Interviewer: The target is an exosome protein from Archaea.

Target sequence: MDSKPKGEHMPFANLTWRVTASGLEDELLIADALSWLCGEPESIELERTKSYHGSKVHMITSKITRRGAIRKAISNFGPNLLKTLLMQLDSRLHDDNALYFRLDLDSLIRGKLILSEPGGKATVKARLKFKAFPGQDTQQVVKDSLQSLLERAQTPALPDYEEE

Starting binder sequence: MKLNYAEYSEASLLRVVAMRLERYAAYFRANNGGDNLSPEAEAELARRLEALAEKNARFLERVREKKRRQ

Co-folded model of the target and the binder:
Amino acid sequence: MDSKPKGEHMPFANLTWRVTASGLEDELLIADALSWLCGEPESIELERTKSYHGSKVHMITSKITRRGAIRKAISNFGPNLLKTLLMQLDSRLHDDNALYFRLDLDSLIRGKLILSEPGGKATVKARLKFKAFPGQDTQQVVKDSLQSLLERAQTPALPDYEEE
Amino acid sequence: MKLNYAEYSEASLLRVVAMRLERYAAYFRANNGGDNLSPEAEAELARRLEALAEKNARFLERVREKKRRQ
Repeated sequence: MDSKPKGEHMPFANLTWRVTASGLEDELLIADALSWLCGEPESIELERTKSYHGSKVHMITSKITRRGAIRKAISNFGPNLLKTLLMQLDSRLHDDNALYFRLDLDSLIRGKLILSEPGGKATVKARLKFKAFPGQDTQQVVKDSLQSLLERAQTPALPDYEEE
Repeated sequence: MKLNYAEYSEASLLRVVAMRLERYAAYFRANNGGDNLSPEAEAELARRLEALAEKNARFLERVREKKRRQ
């Protein structure tokens, strides 16, 4: 009996994005960019608070939990980002079964998905949580899933538009 | 909480439109190793961009009306 194609049973539990905005002008711009990145505009949440010193803190987040939506968002990362995450999987996949990375905020606003380097630049924090697979090598399952998505990203396709 | 678009300045809204155009262009260029826009896809994109501009214009008009009544 033929095994199922790679990637058909995605190991993803959720994908979370977090960004801090400096004020109202950044808030809308960031929320719009994050809506595009996550693919589910209704998942965007806003929290406005004050820091210990009274400075305004604007936190914009998204959490998507539907596996098809997560797969679609990751598929839109493009081959360069997917290749880099695969190469760095050992250092980014932690004991909590989550893959962590950061994207450069300025680049995202302009439609480029660039991993953030260490430094003081504003970032978009990503957490990709995977399901626990007893009796399986979690790192290998994650690697195979991302490799499958990379292979699809290298195949020409028309962009997918969401009207929400 | 959810965003309330009425809170944002006209400049913020226009910047969102400008950045959406940049993102679309960047997205298409990033996929150009395998993706090409057909004339039909280009026409649909143009219609969508015009609709977004009109939606933003109507939204900005409502924001200006609300501020005048304050």

Designer: All structures and binding effects here are computed predictions, not measurements.

Interviewer: The first trial gives the binder isoleucine in place of Leu3 in its opening loop, plus methionine in place of Tyr24 and aspartate in place of Ala30 in helix 1. What happens?

Designer: The starting binder has no reliable placement, so its contacts are unknown. The variant is a better predicted binder and becomes the parent, the design we build on. Ile3 rests against the target's Ala31 and Leu46, plausibly a hydrophobic anchor, while the other two make no lasting contact. Credit cannot be separated.

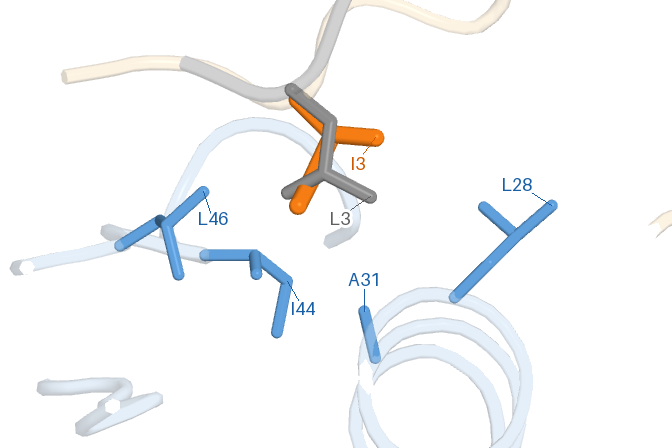
Isoleucine in place of Leu3, near Leu28, Ala31, Ile44 and Leu46; old side chains are gray, new ones orange and target residues blue. Each close-up shows one of several predicted models, with close polar atoms joined by dashes; some don't hold up in repeat predictions, and the text doesn't count them.

Interviewer: What about glutamate in place of Phe28 in helix 1 and lysine in place of Glu42 in helix 2?

Designer: Neither old residue holds the target. The pair is predicted to be very helpful and is carried forward. Neither new residue makes steady contact, but the binder repositions: Arg23 meets the target's Ala33, and Tyr27 reaches its Trp36 and Asn76, while contacts with its Leu29 are lost. The benefit seems indirect.

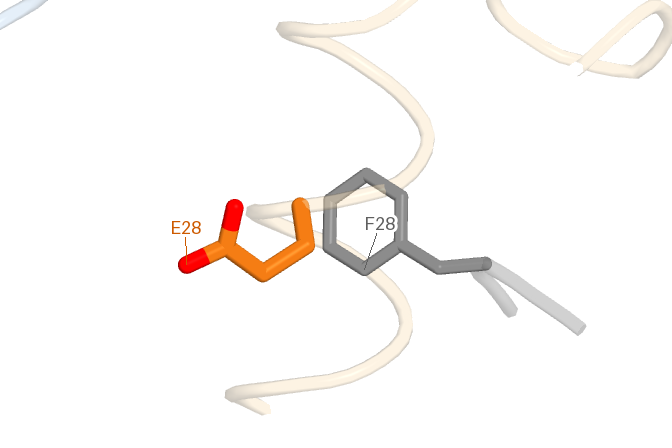
Glutamate in place of Phe28, with the old binder overlaid on the new pose and no target residue close enough to draw.

Interviewer: Next come lysine in place of Leu13, tryptophan in place of Glu44 and phenylalanine in place of Arg48.

Designer: Leu13 in helix 1 grazes the target's Leu28. In helix 2, Glu44 lies against the target's Pro159, and Arg48 brushes that same loop. The set is computed to be strongly unfavorable. Only Trp44 finds a partner, the target's Trp36, and the binder moves, losing salt bridges to the target's Asp26 and Lys112. The aromatic rings may favor a different seating.

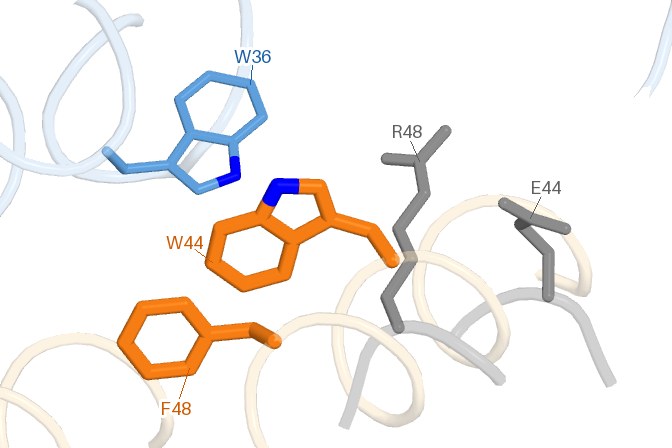
Tryptophan in place of Glu44 and phenylalanine in place of Arg48, with Trp36 drawn and the old binder overlaid on the new pose.

Interviewer: And tryptophan in place of Glu44 alongside serine in place of Asn31 and methionine in place of Glu40?

Designer: Besides Glu44's proline contact, Asn31 skims the target's Gly78 and Pro79, and Glu40 its Leu158 and Pro159. This is a much poorer predicted binder. None of the replacements engages, and the binder shifts, breaking hydrogen bonds from its Tyr5 and Tyr27. Trp44 is a suspect in both setbacks, though never tested alone.

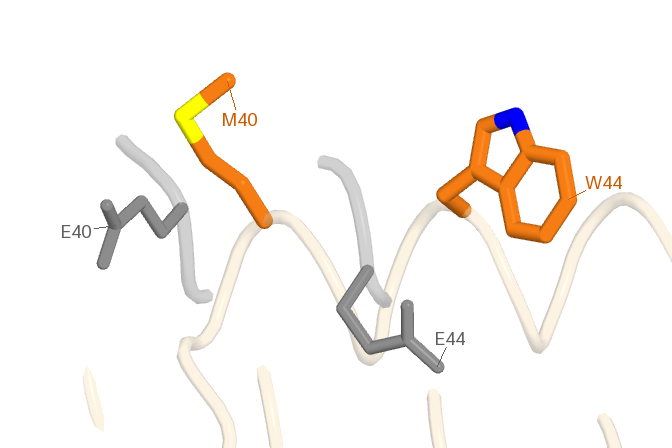
Tryptophan in place of Glu44 and methionine in place of Glu40, with the old binder overlaid on the new pose and no target residue nearby.

Interviewer: How about asparagine in place of Tyr8, alanine in place of Leu13 and isoleucine in place of Ala51?

Designer: Tyr8, in the opening loop, hydrogen-bonds to the target's Glu27 and Arg48 and leans on its Leu28. Leu13 makes only glancing contact, and Ala51 none. By the model, the variant is far less likely to bind, and it cannot be placed reliably. Asparagine probably lacks the reach and flat surface of tyrosine.

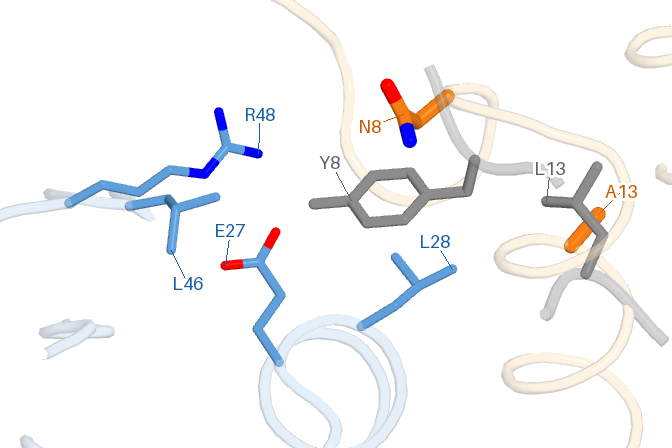
Asparagine in place of Tyr8 and alanine in place of Leu13, overlaid on the earlier pose, with Glu27, Leu28, Leu46 and Arg48.

Interviewer: Suppose helix 2 takes glutamate in place of both Arg62 and Lys66.

Designer: Neither has a stable target partner. The change is predicted to be very harmful. The glutamates make no contact either, yet the binder's Tyr5 and Arg15 lose polar links to the target's Asp32 and Asp26. Added negative charge may suit this acidic surface poorly, but direct contacts offer no explanation.

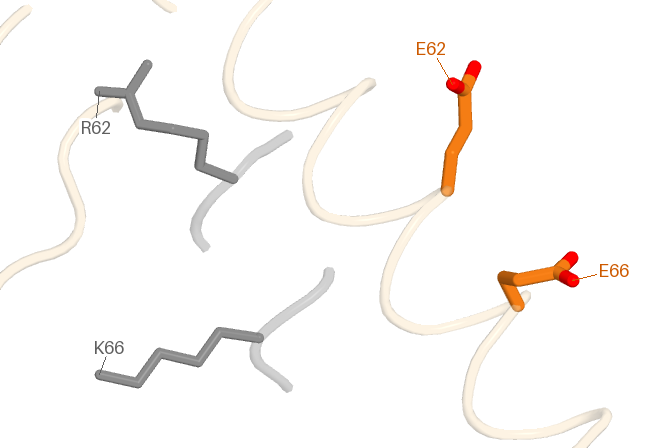
Glutamate in place of Arg62 and Lys66, with the old binder overlaid on the new pose and no target residue nearby.

Interviewer: Now methionine in place of Glu7, aspartate in place of Glu22 and tryptophan in place of Arg48?

Designer: Glu7 forms a salt bridge with the target's Arg48. Glu22 lightly touches the target's Arg110, and the binder's own Arg48 brushes the Pro159 loop. The result is a far poorer predicted binder with no dependable pose. Methionine cannot keep the salt bridge, which is one possible cause.

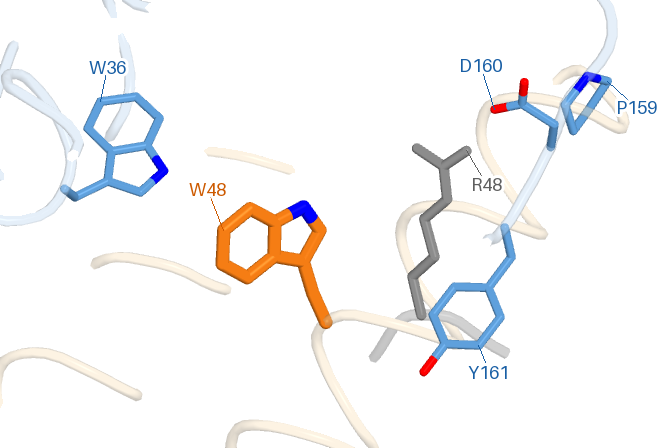
Tryptophan in place of Arg48, overlaid on the earlier pose, with Trp36, Pro159, Asp160 and Tyr161.

Interviewer: What of isoleucine in place of Lys2 and histidine in place of Arg23?

Designer: Lys2 pairs with the target's Glu45 and hydrogen-bonds to its Glu42 backbone. Arg23, in helix 1, salt-bridges to the target's Asp32, bonds to its Ile109 backbone and lies against its Ala33, Trp36, Arg110 and Gly111. The mutations are computed to be highly unfavorable, leaving the placement uncertain. Losing long, positive side chains beside acidic partners is the likely reason.

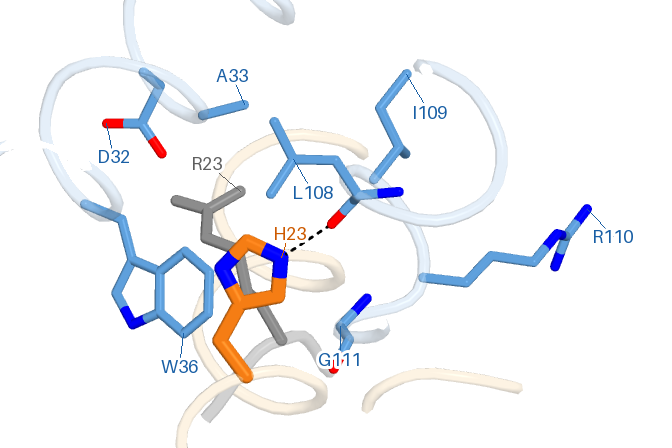
Histidine in place of Arg23, with Asp32, Ala33, Trp36 and Leu108 through Gly111.

Interviewer: Then tryptophan in place of Tyr5 and valine in place of Arg20?

Designer: Both old residues hold the target's Asp32, Tyr5 by a hydrogen bond and Arg20 by a salt bridge. Tyr5 also covers the target's Leu28. Binding becomes much less likely, by the model, and no trustworthy pose emerges. Removing both the hydroxyl and the charge probably leaves that aspartate poorly satisfied.

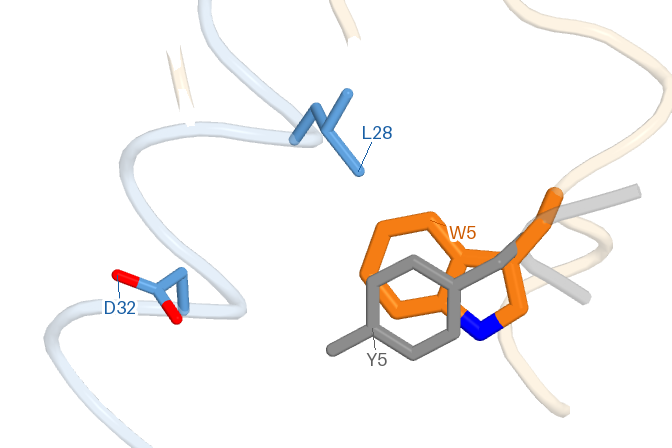
Tryptophan in place of Tyr5, with Leu28 and Asp32.

Interviewer: How does lysine in place of Arg20 fare, with arginine in place of Glu40?

Designer: Arg20 has that Asp32 bridge, and Glu40 only skims the target. This pair is predicted to be severely harmful. Lys20 keeps the bridge and Arg40 has no partner, but Tyr5's bond to the target's Asp32 and Arg15's to its Asp26 disappear. Arginine's broader head may organize its neighbors better, though position 40 could be responsible.

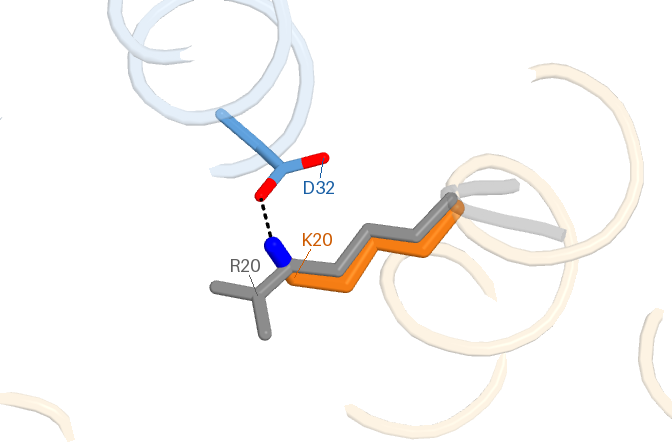
Lysine in place of Arg20, with Asp32.

Interviewer: Consider valine in place of Tyr8, methionine in place of Arg23 and valine in place of Ala26.

Designer: Tyr8 and Arg23 have the extensive contacts described, while Ala26 just reaches the target's Arg110 and Lys112. The combination is computed to be very unfavorable, with no settled placement. Nonpolar replacements presumably cannot supply the missing hydrogen bonds and salt bridge.

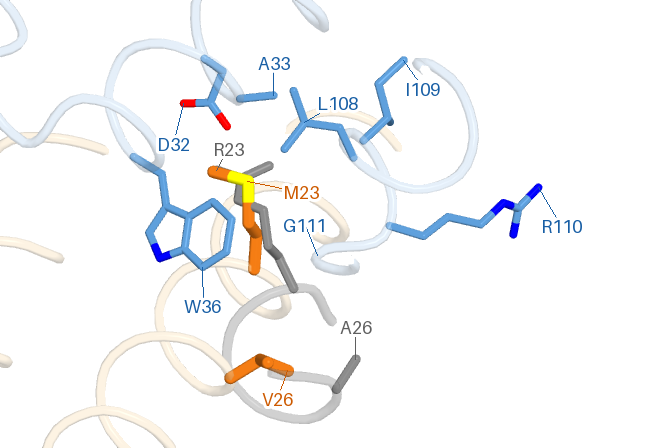
Methionine in place of Arg23 and valine in place of Ala26, with Asp32, Ala33, Trp36 and Leu108 through Gly111.

Interviewer: And methionine in place of Arg23 with alanine in place of both Met1 and Tyr8?

Designer: Met1 lies against the target's Leu46 and Arg48, and its backbone bonds to that strand; the other two make their usual contacts. This is a poorer predicted binder. In a shifted pose, Ala1 keeps its backbone bond to the target's Leu46, Ala8 grazes its Leu28, and Met23 touches its Ala33 and Gly111. Lost polar contacts probably matter, though why the decline is smaller than before is unclear.

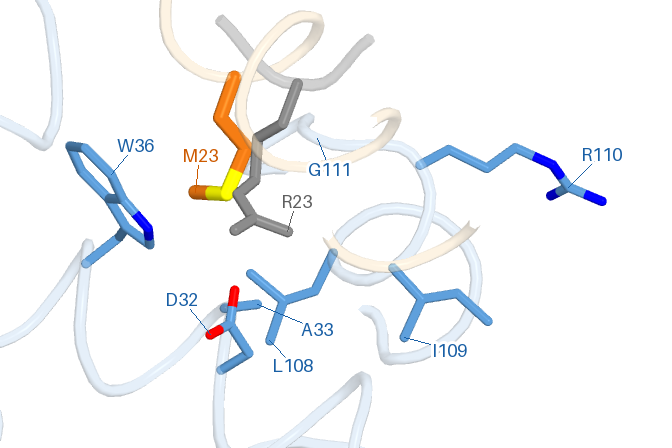
Methionine in place of Arg23, with Asp32, Ala33, Trp36 and Leu108 through Gly111.

Interviewer: Next are glutamine in place of Leu14, isoleucine in place of Arg29 and glutamate in place of Arg62.

Designer: All three are helix positions without steady target contact. Together they are predicted to be helpful, giving a new parent. The replacements also stay clear, but the binder's Arg48 gains a hydrogen bond to the target's Ala157 backbone, suggesting an indirect effect. Glu62 is evidently tolerable here, so the earlier setback may reflect Glu66 or the two glutamates together.

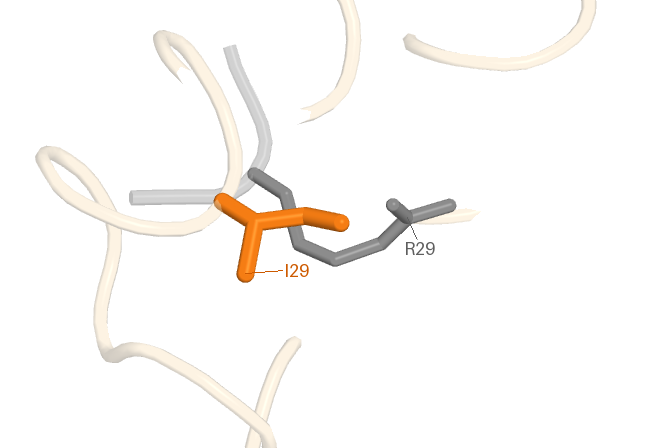
Isoleucine in place of Arg29, with no target residue close enough to draw.

Interviewer: What about threonine in place of Ile3, methionine in place of Ala26 and lysine in place of Glu28?

Designer: Ile3 nestles among the target's Ala31, Ile44 and Leu46; the other two touch its loops lightly. By the model, this variant is less likely to bind. Met26 reaches the target's Lys112 and Lys28 pairs with its Asp160, but Thr3 makes only faint contact. The binder's Asp30 also loses its Lys112 bridge, and its grip on the target's Leu158 loosens. Threonine may be too small and polar for its patch.

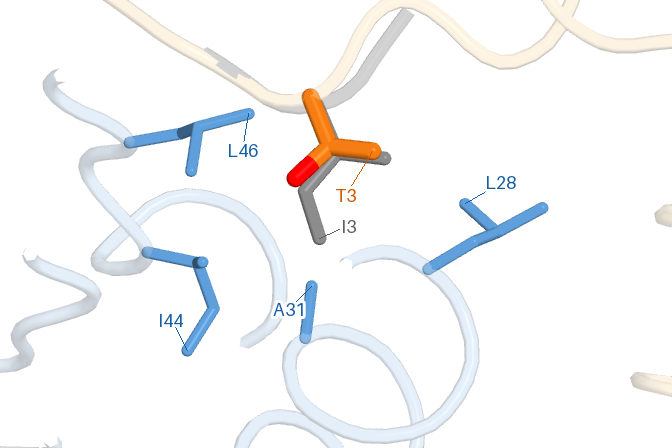
Threonine in place of Ile3, with Leu28, Ala31, Ile44 and Leu46.

Interviewer: And asparagine in place of Tyr8, isoleucine in place of Asn32 and tryptophan in place of Arg48?

Designer: Tyr8 bonds to the target's Glu27 and Arg48. The binder's Asn32 and Arg48 hydrogen-bond to the target's backbone around Ala157 and touch its Leu158. The mutations are computed to be strongly unfavorable. Asn8, Ile32 and Trp48 touch the target's Leu28, Leu158 and Pro159 respectively, but all those hydrogen bonds vanish. Packing alone seems insufficient.

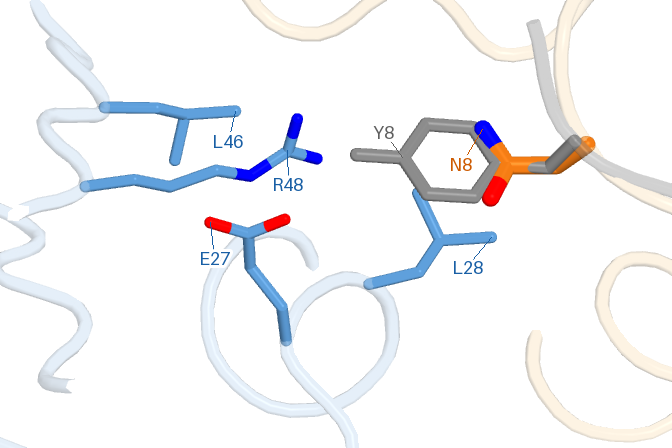
Asparagine in place of Tyr8, with Glu27, Leu28, Leu46 and Arg48.

Interviewer: Take glutamine in place of both Arg23 and Asn32, and phenylalanine in place of Glu40.

Designer: Arg23 bridges to the target's Asp32, Asn32 holds the target's backbone, and Glu40 sits near its like-charged Asp160. The set is predicted to be harmful. Both glutamines keep a backbone bond, and Phe40 lies along the target's Tyr161 to Glu163. However, Gln23 lacks the salt bridge and Trp36 contact, which may outweigh the relieved repulsion.

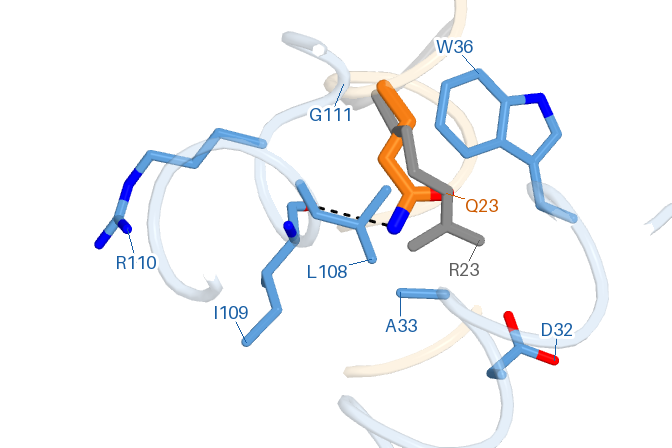
Glutamine in place of Arg23, with Asp32, Ala33, Trp36 and Leu108 through Gly111.

Interviewer: What happens with phenylalanine in place of Ile3, threonine in place of Asn31 and leucine in place of Arg48?

Designer: Ile3 fills its hydrophobic patch, Asn31 brushes the target's Gly78 and Pro79, and Arg48 bonds to its Ala157. The variant is a much poorer predicted binder. Thr31 and Leu48 lose contact, while Phe3 trades the target's Leu46 for its Leu28. The binder moves, and Met1 and Lys2 lose backbone hydrogen bonds with the target. The larger ring may pry that end away.

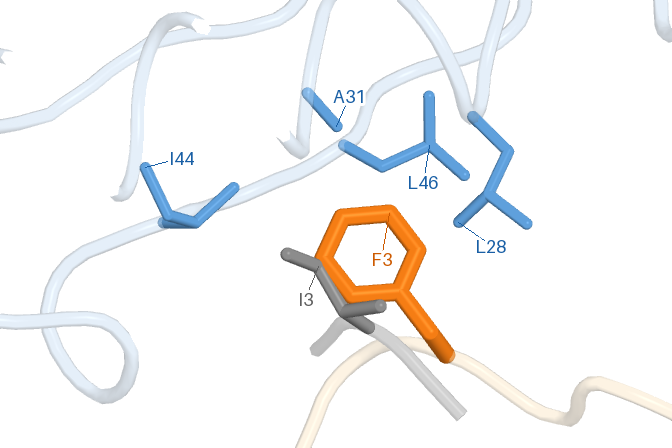
Phenylalanine in place of Ile3, with Leu28, Ala31, Ile44 and Leu46.

Interviewer: And threonine in place of Arg15 with glutamine in place of Met19?

Designer: Both sit in helix 1, where Arg15 now only grazes the target's Leu29, and Met19 lies against its Leu29, Ile109 and Arg110. The pair is predicted to be harmless but no improvement, so the parent stays. Thr15 keeps the light touch. Gln19 retains much of the packing and bonds to the target's Ile109 backbone as Arg23 lets go of it, apparently an even trade.

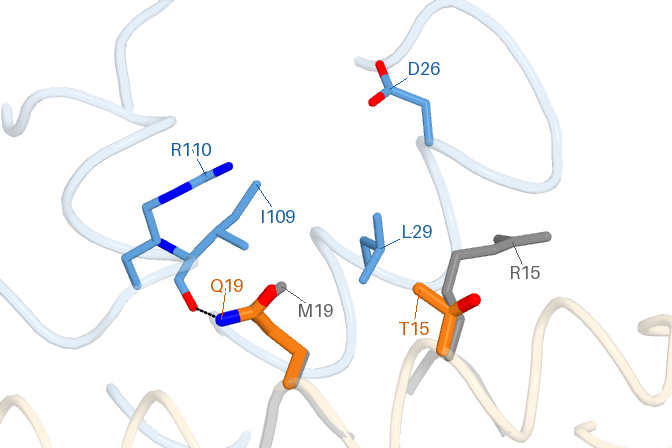
Glutamine in place of Met19 and threonine in place of Arg15, with Asp26, Leu29, Ile109 and Arg110.

Interviewer: Which design comes out best?

Designer: The parent from trial 13, carrying Ile3, Gln14, Met24, Glu28, Ile29, Asp30, Lys42 and Glu62. It is a far better predicted binder than the start, with a confidently modelled interface.

Final sequence: MKINYAEYSEASLQRVVAMRLERMAAYEIDNNGGDNLSPEAKAELARRLEALAEKNARFLEEVREKKRRQ

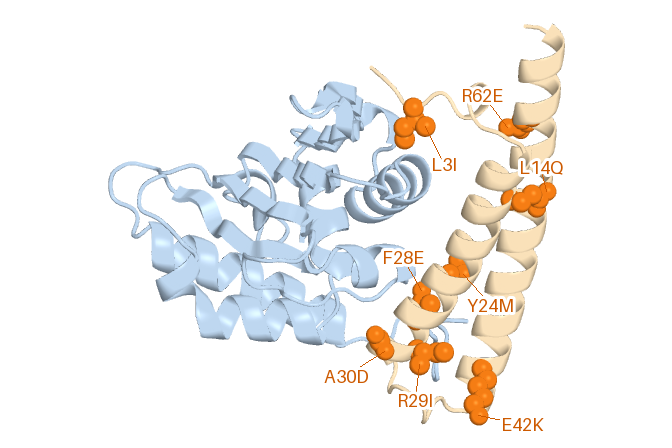
The final complex, with the target pale blue, the binder pale orange and side chains that differ from the start as orange spheres.

Interviewer: What does this target want from a binder?

Designer: The predictions favor an opening loop laid along the target's Glu45 and Leu46 strand, with a medium-sized hydrophobic residue at binder position 3. Lys2 and Glu7 supply complementary charges, and tyrosines at 5 and 8 combine packing against the target's Leu28 with hydrogen bonds.

In helix 1, they favor arginines at 20 and 23 facing the target's Asp32, Tyr27 against its Trp36, and acidic residues at 22 and 30 for its Arg110 and Lys112. The binder's Asn32 and Arg48 provide hydrogen-bond donors for the backbone around the target's Ala157, while position 19 accepts methionine or glutamine.

Since mutations came in groups, individual blame remains an inference. Still, the predictions argue against threonine or phenylalanine at 3, tryptophan at 44, hydrophobic residues at 48, paired glutamates at 62 and 66, and replacing Tyr8, Arg20 or Arg23.